# Nanobody variants against UPF0102 protein lpg2994

A strand methionine, touched by two different nanobody loops, marks this site on UPF0102 protein lpg2994 from Pseudomonadota. The site also takes in helical tyrosines, a lysine and an arginine. All structures and binding outcomes here are computed, with nothing measured at the bench.

Target: MTQEKGKFAEQLALNYLKENGLALVMQNYHCRLGEIDLIMREGSYLVFVEVRSRSNMNFGGGLASITYEKKQKIIKATSHYMIKYRIQDKFPIRFDVISIDGKSNKITWLKNAFDAGC

Starting nanobody: EVQLVESGGGLVQPGGSLRLSCAASGFTDYDIENIGWVRRAPGKGEELVARINTLFGITSYADSVKGRFTISADISKNTAYLQMNSLRVEDTAVYYCAKIDLIGSDDDYDFAYWGQGTLVTVSS

Modelled complex:
């Protein structure tokens, strides 16, 4: 049930990003250090996308706000991905957030939602 | 809308060569970085004959075409190619270019977009 909602939200985000001109490289990258929901291309950029749904409770902050711990997991997984595929330093990278309202399915796309300390 | 357009098919004698092209057009953010060539012969299923991922620097080929076919891509022209040498009658098929989307790793994928196909006929 929760996994089904997460897959639905990811599919909505993917379709939205494709309609906005981004190309999917890989979805659902996992490693020991963390995970990346969607990896997309926009021009020369590799765009690492976190997908969030409002149905997962939003107490303590706005939906555009991601915890420090979650940001660190995403950054570490991104580094792992780039090393594994030998693409570190070959492309500019960007971290985006897609937030989806669980009731209305409205999508908010926050480009450059956080920085890996470039 | 994203389009993949194949070209370069035709009639060729056994032992001959053809070069197929796959041009991507539509939104400028779509890249030819991860592409496969799939063929369908009359009365047979689909066969992935070659694939390229230029982001990862990976190519692979079906055993039936290894040593005879070469896949490549020119990112600046948003175009992928299939060089087909030493053609045989059994290579006769409609050849489709398809965009590959990866799921979890470079070994698990779906075909996201397909072209219309280009007919290759190998006959004496």
């Amino acid at each position: 049930m929760t996994q089904e909602k997460g897959k639905f939200a990811e599919q909505l985000a993917l379709n939205y990003l494709k309609e906005n001109g981004l190309a999917l490289v890989m979805q659902n990258y996992h490693c020991r250090l963390g995970e990346i929901d969607l990896i997309m291309r926009e021009g020369s950029y590799l765009v690492f996308v976190e997908v969030r749904s409002r149905s997962n409770m939003n107490f303590g902050g706005g939906l555009a706000s991601i915890t420090y711990e979650k940001k660190q997991k995403i950054i570490k997984a991104t580094s792992h991905y780039m090393i594994k595929y030998r693409i570190q330093d070959k492309f500019p990278i960007r971290f985006d957030v897609i937030s989806i309202d669980g009731k209305s399915n409205k999508i908010t796309w926050l480009k450059n939602a956080f920085d890996a300390g470039c | 809308e994203v389009q993949l357009v194949e070209s370069g098919g035709g009639l060729v004698q056994p032992g001959g060569s053809l070069r197929l092209s796959c041009a991507a057009s539509g939104f400028t953010d779509y890249d030819i970085e991860n592409i496969g060539w799939v063929r369908r012969a009359p009365g047979k299923g689909e066969e992935l004959v070659a694939r390229i991922n230029t982001l990862f620097g990976i190519t692979s080929y079906a055993d039936s075409v290894k040593g005879r076919f070469t896949i490549s891509a020119d990112i600046s022209k948003n175009t992928a190619y299939l060089q087909m040498n030493s053609l045989r009658v059994e290579d006769t098929a409609v050849y489709y270019c398809a965009k590959i989307d990866l799921i979890g790793s470079d070994d698990d994928y779906d075909f996201a977009y397909w072209g219309q196909g280009t007919l290759v006929t190998v006959s004496s």

Numbering runs sequentially along each chain, without an antibody scheme. At the start, binder L102 and G104 in CDR3 pair their backbones with target Q27, while binder L55 and F56 in CDR2 cover a hydrophobic patch. Binder E33 and D101 form salt bridges with target R41 and K18, respectively. Each step changes the parent, meaning the best binder so far.

## Step 1: D29L/Y30M

Carrying D29L/Y30M, the modelled complex appears far less stable than the parent. In the parent's CDR1, D29 has no persistent contact and Y30 only grazes target A23. The variant cannot be placed reliably, and such sparse contacts do not explain the loss.

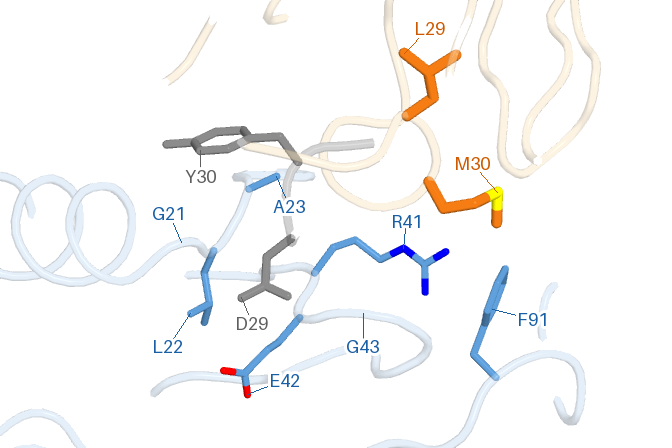
D29L/Y30M overlaid on the parent's pose near target A23, R41 and G43, with old side chains gray, new ones orange and target residues blue. These views use one predicted model apiece and draw its polar contacts as dashes; the text goes by what most predictions agree on, which may be fewer bonds.

## Step 2: L55Y/F56T

With L55Y/F56T installed, the nanobody is predicted to be a far inferior binder. Binder L55 rests against target V25 and F91, and binder F56 against target M26, Y81 and Y85. Tyrosine may crowd the first spot while threonine underfills the second, though the variant's placement is too uncertain to tell.

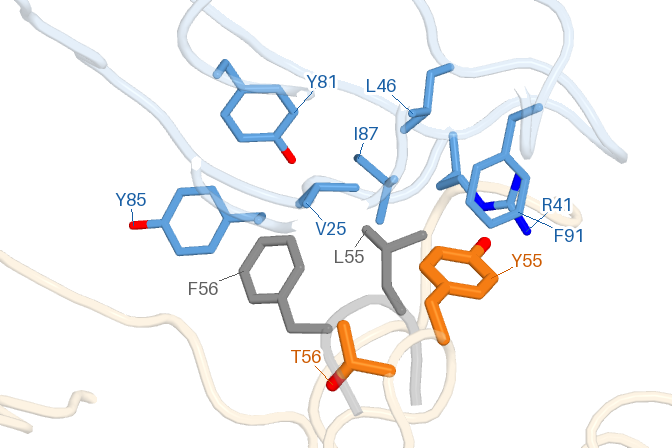
L55Y/F56T overlaid on the parent's pose, with target V25, Y81, Y85 and F91.

## Step 3: I103S/S105W

Quick pass on I103S/S105W: it seems to hurt predicted binding badly. Binder I103 leans on target Q27, and binder S105 brushes target M26 and Y85. No dependable pose emerges; lost packing or a bulky indole beside the paired backbone could be responsible.

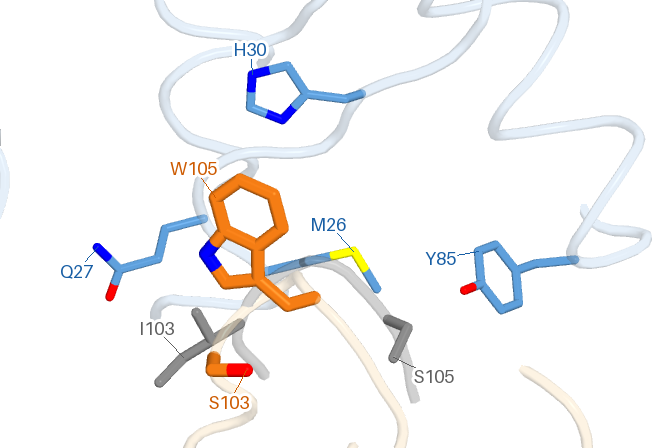
I103S/S105W overlaid on the parent's pose, with target M26, Q27 and Y85.

## Step 4: D106M/Y113Q

Given D106M/Y113Q, expected binding is greatly diminished. In the parent, D106 lies against target Y85 and Y113 just reaches target K18. Either contact might matter, but the variant offers no trustworthy geometry to separate them.

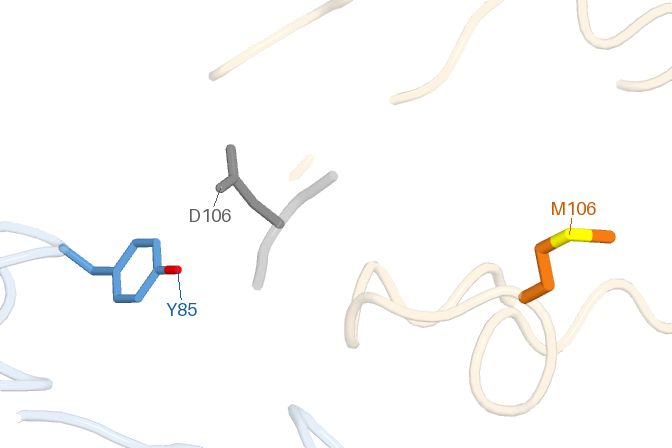
D106M overlaid on the parent's pose beside target Y85.

## Step 5: Y30A/L55V

Swap in Y30A/L55V and the nanobody ends up a much weaker predicted binder. Alanine removes the ring that skims target A23, and valine may be too short to reach target V25 and F91 as leucine does. The pose is uncertain, and neither change can take the blame alone.

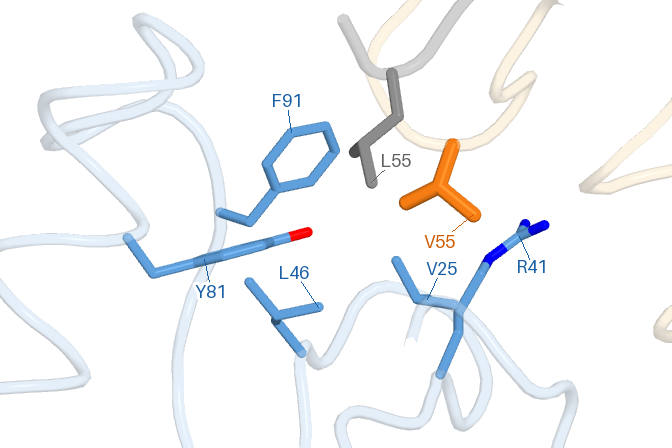
L55V among target V25, R41, L46 and F91.

## Step 6: D29Y/A112L

I'd call D29Y/A112L a heavy loser for predicted binding. Binder D29 holds no lasting contact, and binder A112 sits at the fringe of target K18. Both side chains grow and a clear docking position is lost, for reasons the contacts leave open.

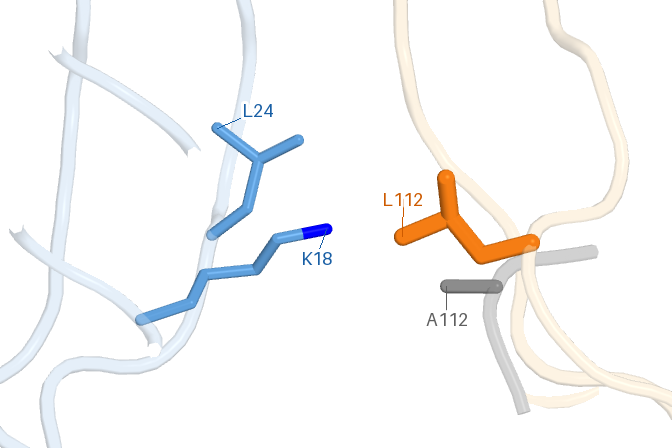
A112L near target K18 and L24.

## Step 7: K99N/S105R

Carrying K99N/S105R, the computed complex appears much less stable than the parent. Binder K99 donates a hydrogen bond to the backbone of target L24, which the shorter asparagine may not reach. Arginine adds bulk and charge where binder S105 skirts target M26 and Y85. Without a reliable pose, both remain suspects.

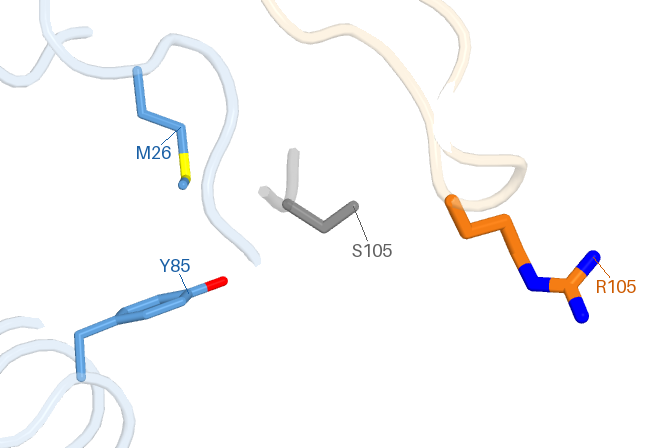
S105R overlaid on the parent's pose near target M26 and Y85.

## Step 8: D101K/S105G

With D101K/S105G installed, the design is expected to prove a far inferior binder. Binder D101 pairs with target K18 and touches target L24, so lysine would set like charges together. Glycine may also loosen CDR3, and the variant finds no convincing placement.

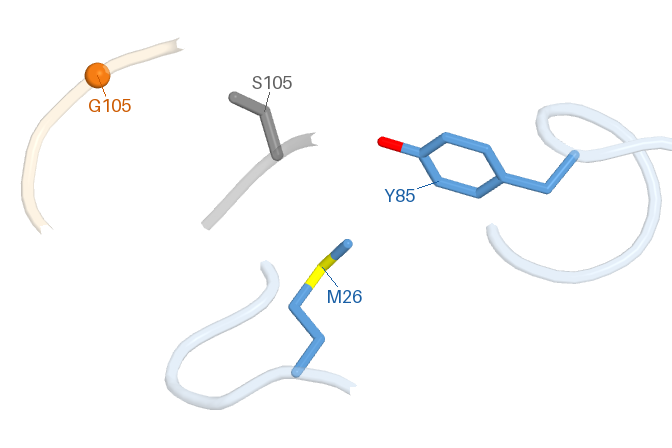
S105G overlaid on the parent's pose near target M26 and Y85.

## Step 9: F56S/G104A

Quick pass on F56S/G104A: it seems to hurt modelled binding severely. Serine removes the ring covering target M26, Y81 and Y85. Alanine adds a methyl where binder G104 bonds to the backbone of target Q27, perhaps straining the loop. The resulting pose is too doubtful to test either idea.

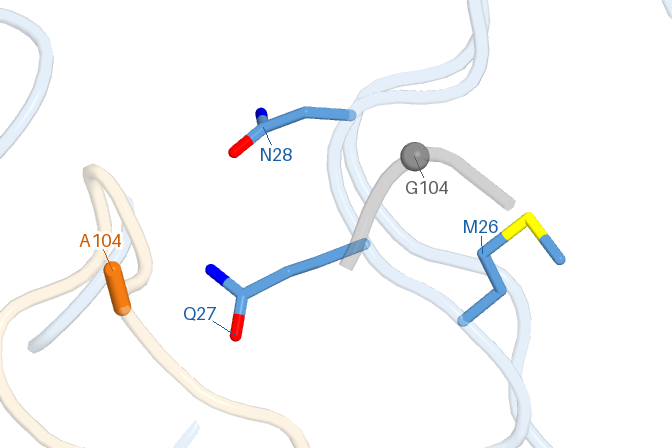
G104A overlaid on the parent's pose beside target M26, Q27 and N28.

## Step 10: D101Y/I103V

Given D101Y/I103V, the model expects sharply diminished binding. Tyrosine cannot replace the salt bridge to target K18, and valine trims the side chain against target Q27. Placement is unreliable. Losing the acid is a plausible cause shared with step 8, though neither step isolates it.

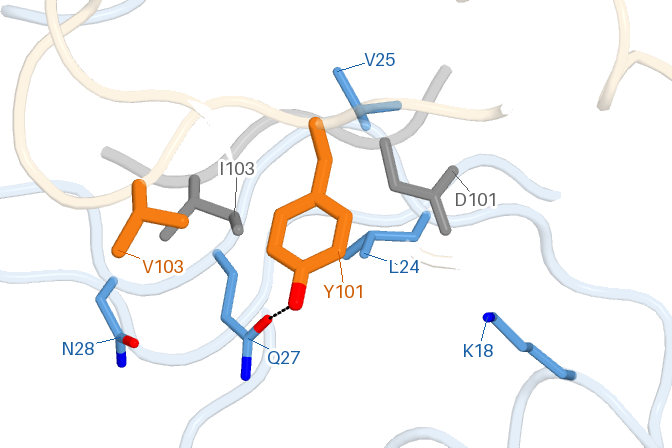
D101Y/I103V with target K18, L24 and Q27.

## Step 11: L102N

Swap in L102N and the nanobody ends up a weaker binder in the prediction. Binder L102 sets its side chain against target M26 while its backbone pairs with target Q27. Asparagine could keep that backbone bond, so poorer hydrophobic packing is the likelier cause, although the pose is unresolved. The starting design remains the parent.

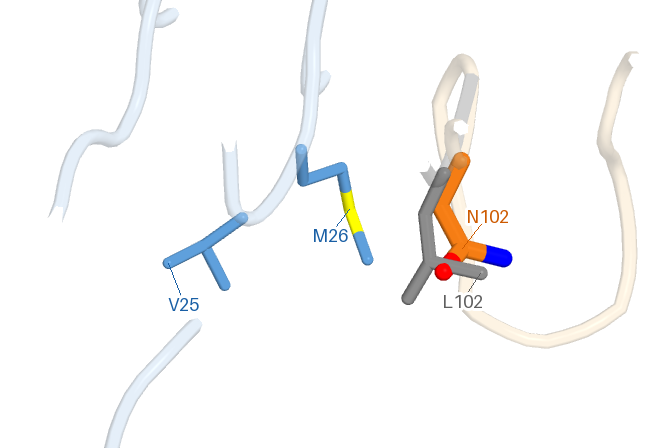
L102N beside target V25 and M26.

## Step 12: T28S

I'd call T28S a winner for predicted binding. Binder T28 has no consistent contact, whereas S28 settles against target A23. Dropping the methyl may let CDR1 sit closer to this part of the strand. T28S is carried forward.

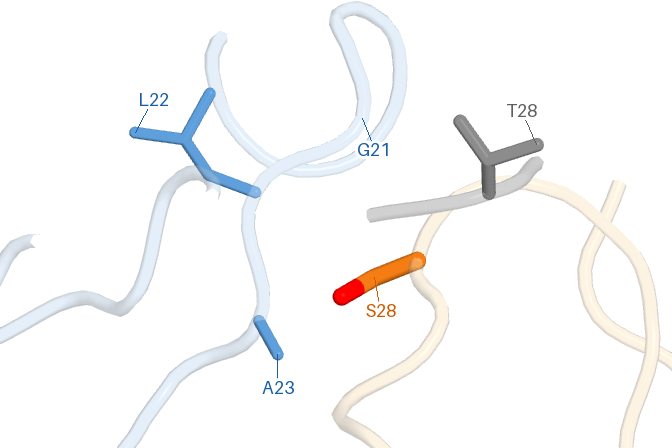
T28S near target G21, L22 and A23, with the old binder overlaid on the new pose.

## Step 13: Y30H/D110Y

Carrying Y30H/D110Y, the modelled complex appears more stable than the parent. In this parent, Y30 now lies against target R41 and G43 and hydrogen-bonds to the G43 backbone. Histidine keeps that bond and the R41 packing, and adds a hydrogen bond to R41.

Binder Y110 hydrogen-bonds to target Q27, where D110 had no regular partner. Either new polar contact could help, and both changes are kept.

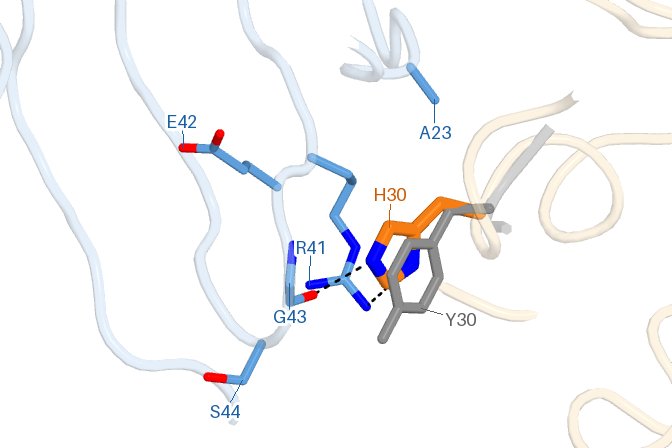
Y30H with target R41, E42 and G43.

## Step 14: D29K/D101E

With D29K/D101E installed, the nanobody is predicted to be a superior binder. Binder position 29 still makes no lasting contact. Binder E101 keeps the salt bridge to target K18 and the packing against target L24.

Elsewhere, binder D106 gains a hydrogen bond to target Y85 and binder Y113 gains one to target K18, while binder Y110 loses its bond to target Q27. The longer acid may let CDR3 settle differently, but its effect is not isolated. Both changes enter the parent.

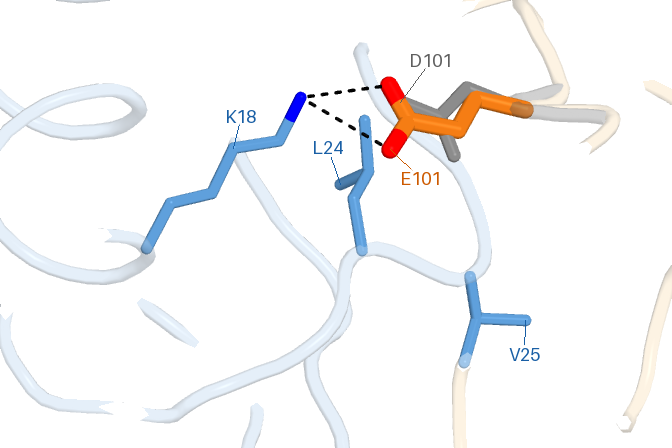
D101E with target K18, L24 and V25.

## Step 15: S28T/L102P

Quick pass on S28T/L102P: it seems to hurt computed binding. Binder position 28 only brushes target G21 and A23 with either side chain. The parent's L102 now pairs with the backbones of target V25 and Q27. Proline keeps the Q27 bond and the packing against target M26, but has no amide hydrogen and loses the V25 bond.

Binder D106 also loses a hydrogen bond to target Y85. Interrupted strand pairing probably contributes, as may undoing step 12. The parent stays.

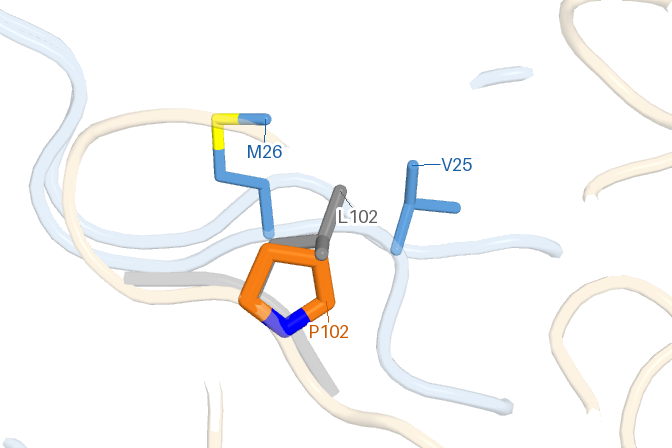
L102P beside target V25 and M26.

## Step 16: D106P

Given D106P, expected binding is diminished. Binder D106 hydrogen-bonds to target Y85 through both backbone and side chain, while proline retains only the packing. Binder F56 also loses contact with target I87, and binder L102 its backbone bond to target V25. The rigid ring may shift the interface as well as removing polar contacts, and the change is dropped.

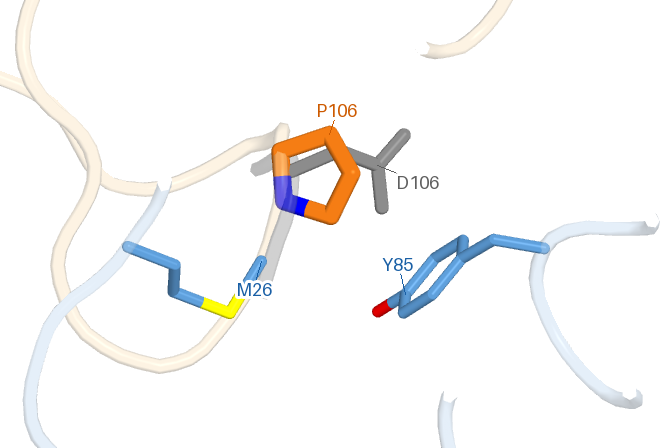
D106P near target M26 and Y85.

## Step 17: E101Q

Swap in E101Q and the design ends up a far weaker predicted binder. Glutamine still rests on target L24, but the salt bridge to target K18 is gone. Binder K99 and L102 also lose their bonds to the backbones of target L24 and V25, respectively. Since glutamine nearly matches glutamate in shape, the charge probably helps hold CDR3 along the strand. The parent keeps E101.

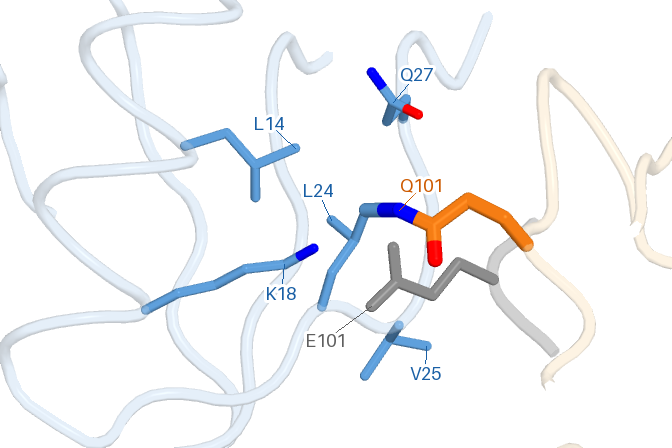
E101Q with target K18, L24, V25 and Q27.

## Step 18: F27L/L55D

I'd call F27L/L55D a loser for modelled binding by a wide margin. Binder F27 hardly reaches target G21, whereas binder L55 nestles against target V25, R41 and F91. The variant has no credible pose. Burying a carboxylate in this largely nonpolar spot is probably costly even with arginine nearby, though F27L may contribute. Neither change is kept.

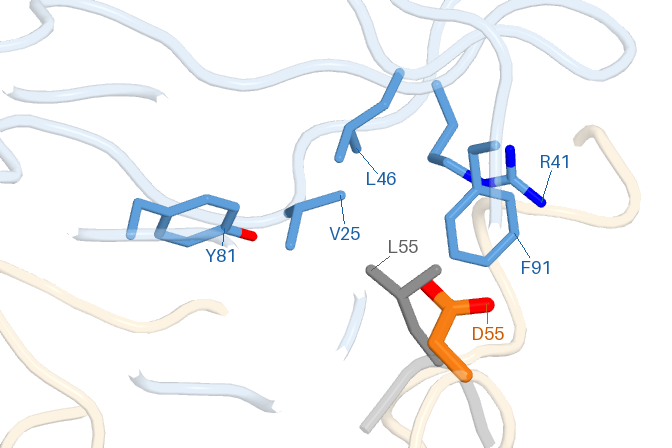
L55D overlaid on the parent's pose among target V25, R41 and F91.

## The top-ranked design

The best variant is the one from step 14, carrying T28S/D29K/Y30H/D101E/D110Y. Its predicted binding is far better than that of the start, and its interface is modelled with confidence.

Final sequence: EVQLVESGGGLVQPGGSLRLSCAASGFSKHDIENIGWVRRAPGKGEELVARINTLFGITSYADSVKGRFTISADISKNTAYLQMNSLRVEDTAVYYCAKIELIGSDDDYYFAYWGQGTLVTVSS

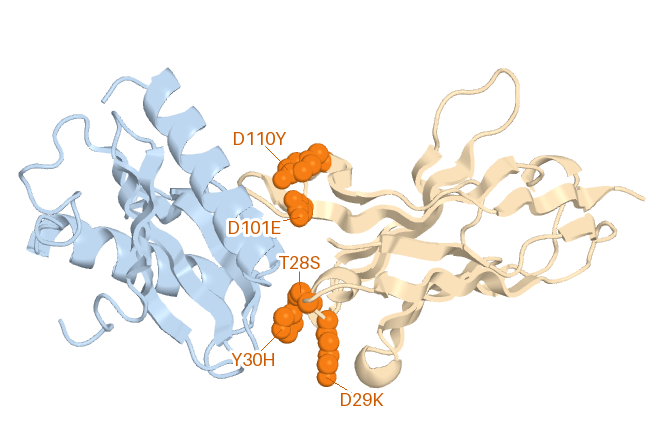
The whole final complex, with the target pale blue, the binder pale orange and side chains that differ from the start as orange spheres.

## What this target wants from a binder

The predictions favor a CDR3 that pairs with the target strand and holds an acid against target K18. Binder position 101 supplies that acid, glutamate in the best design, and even its neutral counterpart fares far worse. Binder position 102 suits a hydrophobic side chain for target M26, with a backbone free to bond to target V25 and Q27. Binder D106 adds hydrogen bonds to target Y85. Each of these positions has support from a single change.

They also favor hydrophobic coverage from CDR2, with binder L55 against target V25 and F91 and binder F56 against target M26, Y81, Y85 and I87. That evidence comes from paired changes, as does the case for keeping binder K99, G104 and Y113. In CDR1, serine is preferred to threonine at 28, and H30 fits beside target R41 and G43. Binder E33 bridges to target R41 in both the starting and final designs but is never varied.

The predictions argue against neutralizing or reversing the charge at binder position 101, placing proline at 102 or 106, and putting small or polar side chains at 55, 56 or 102.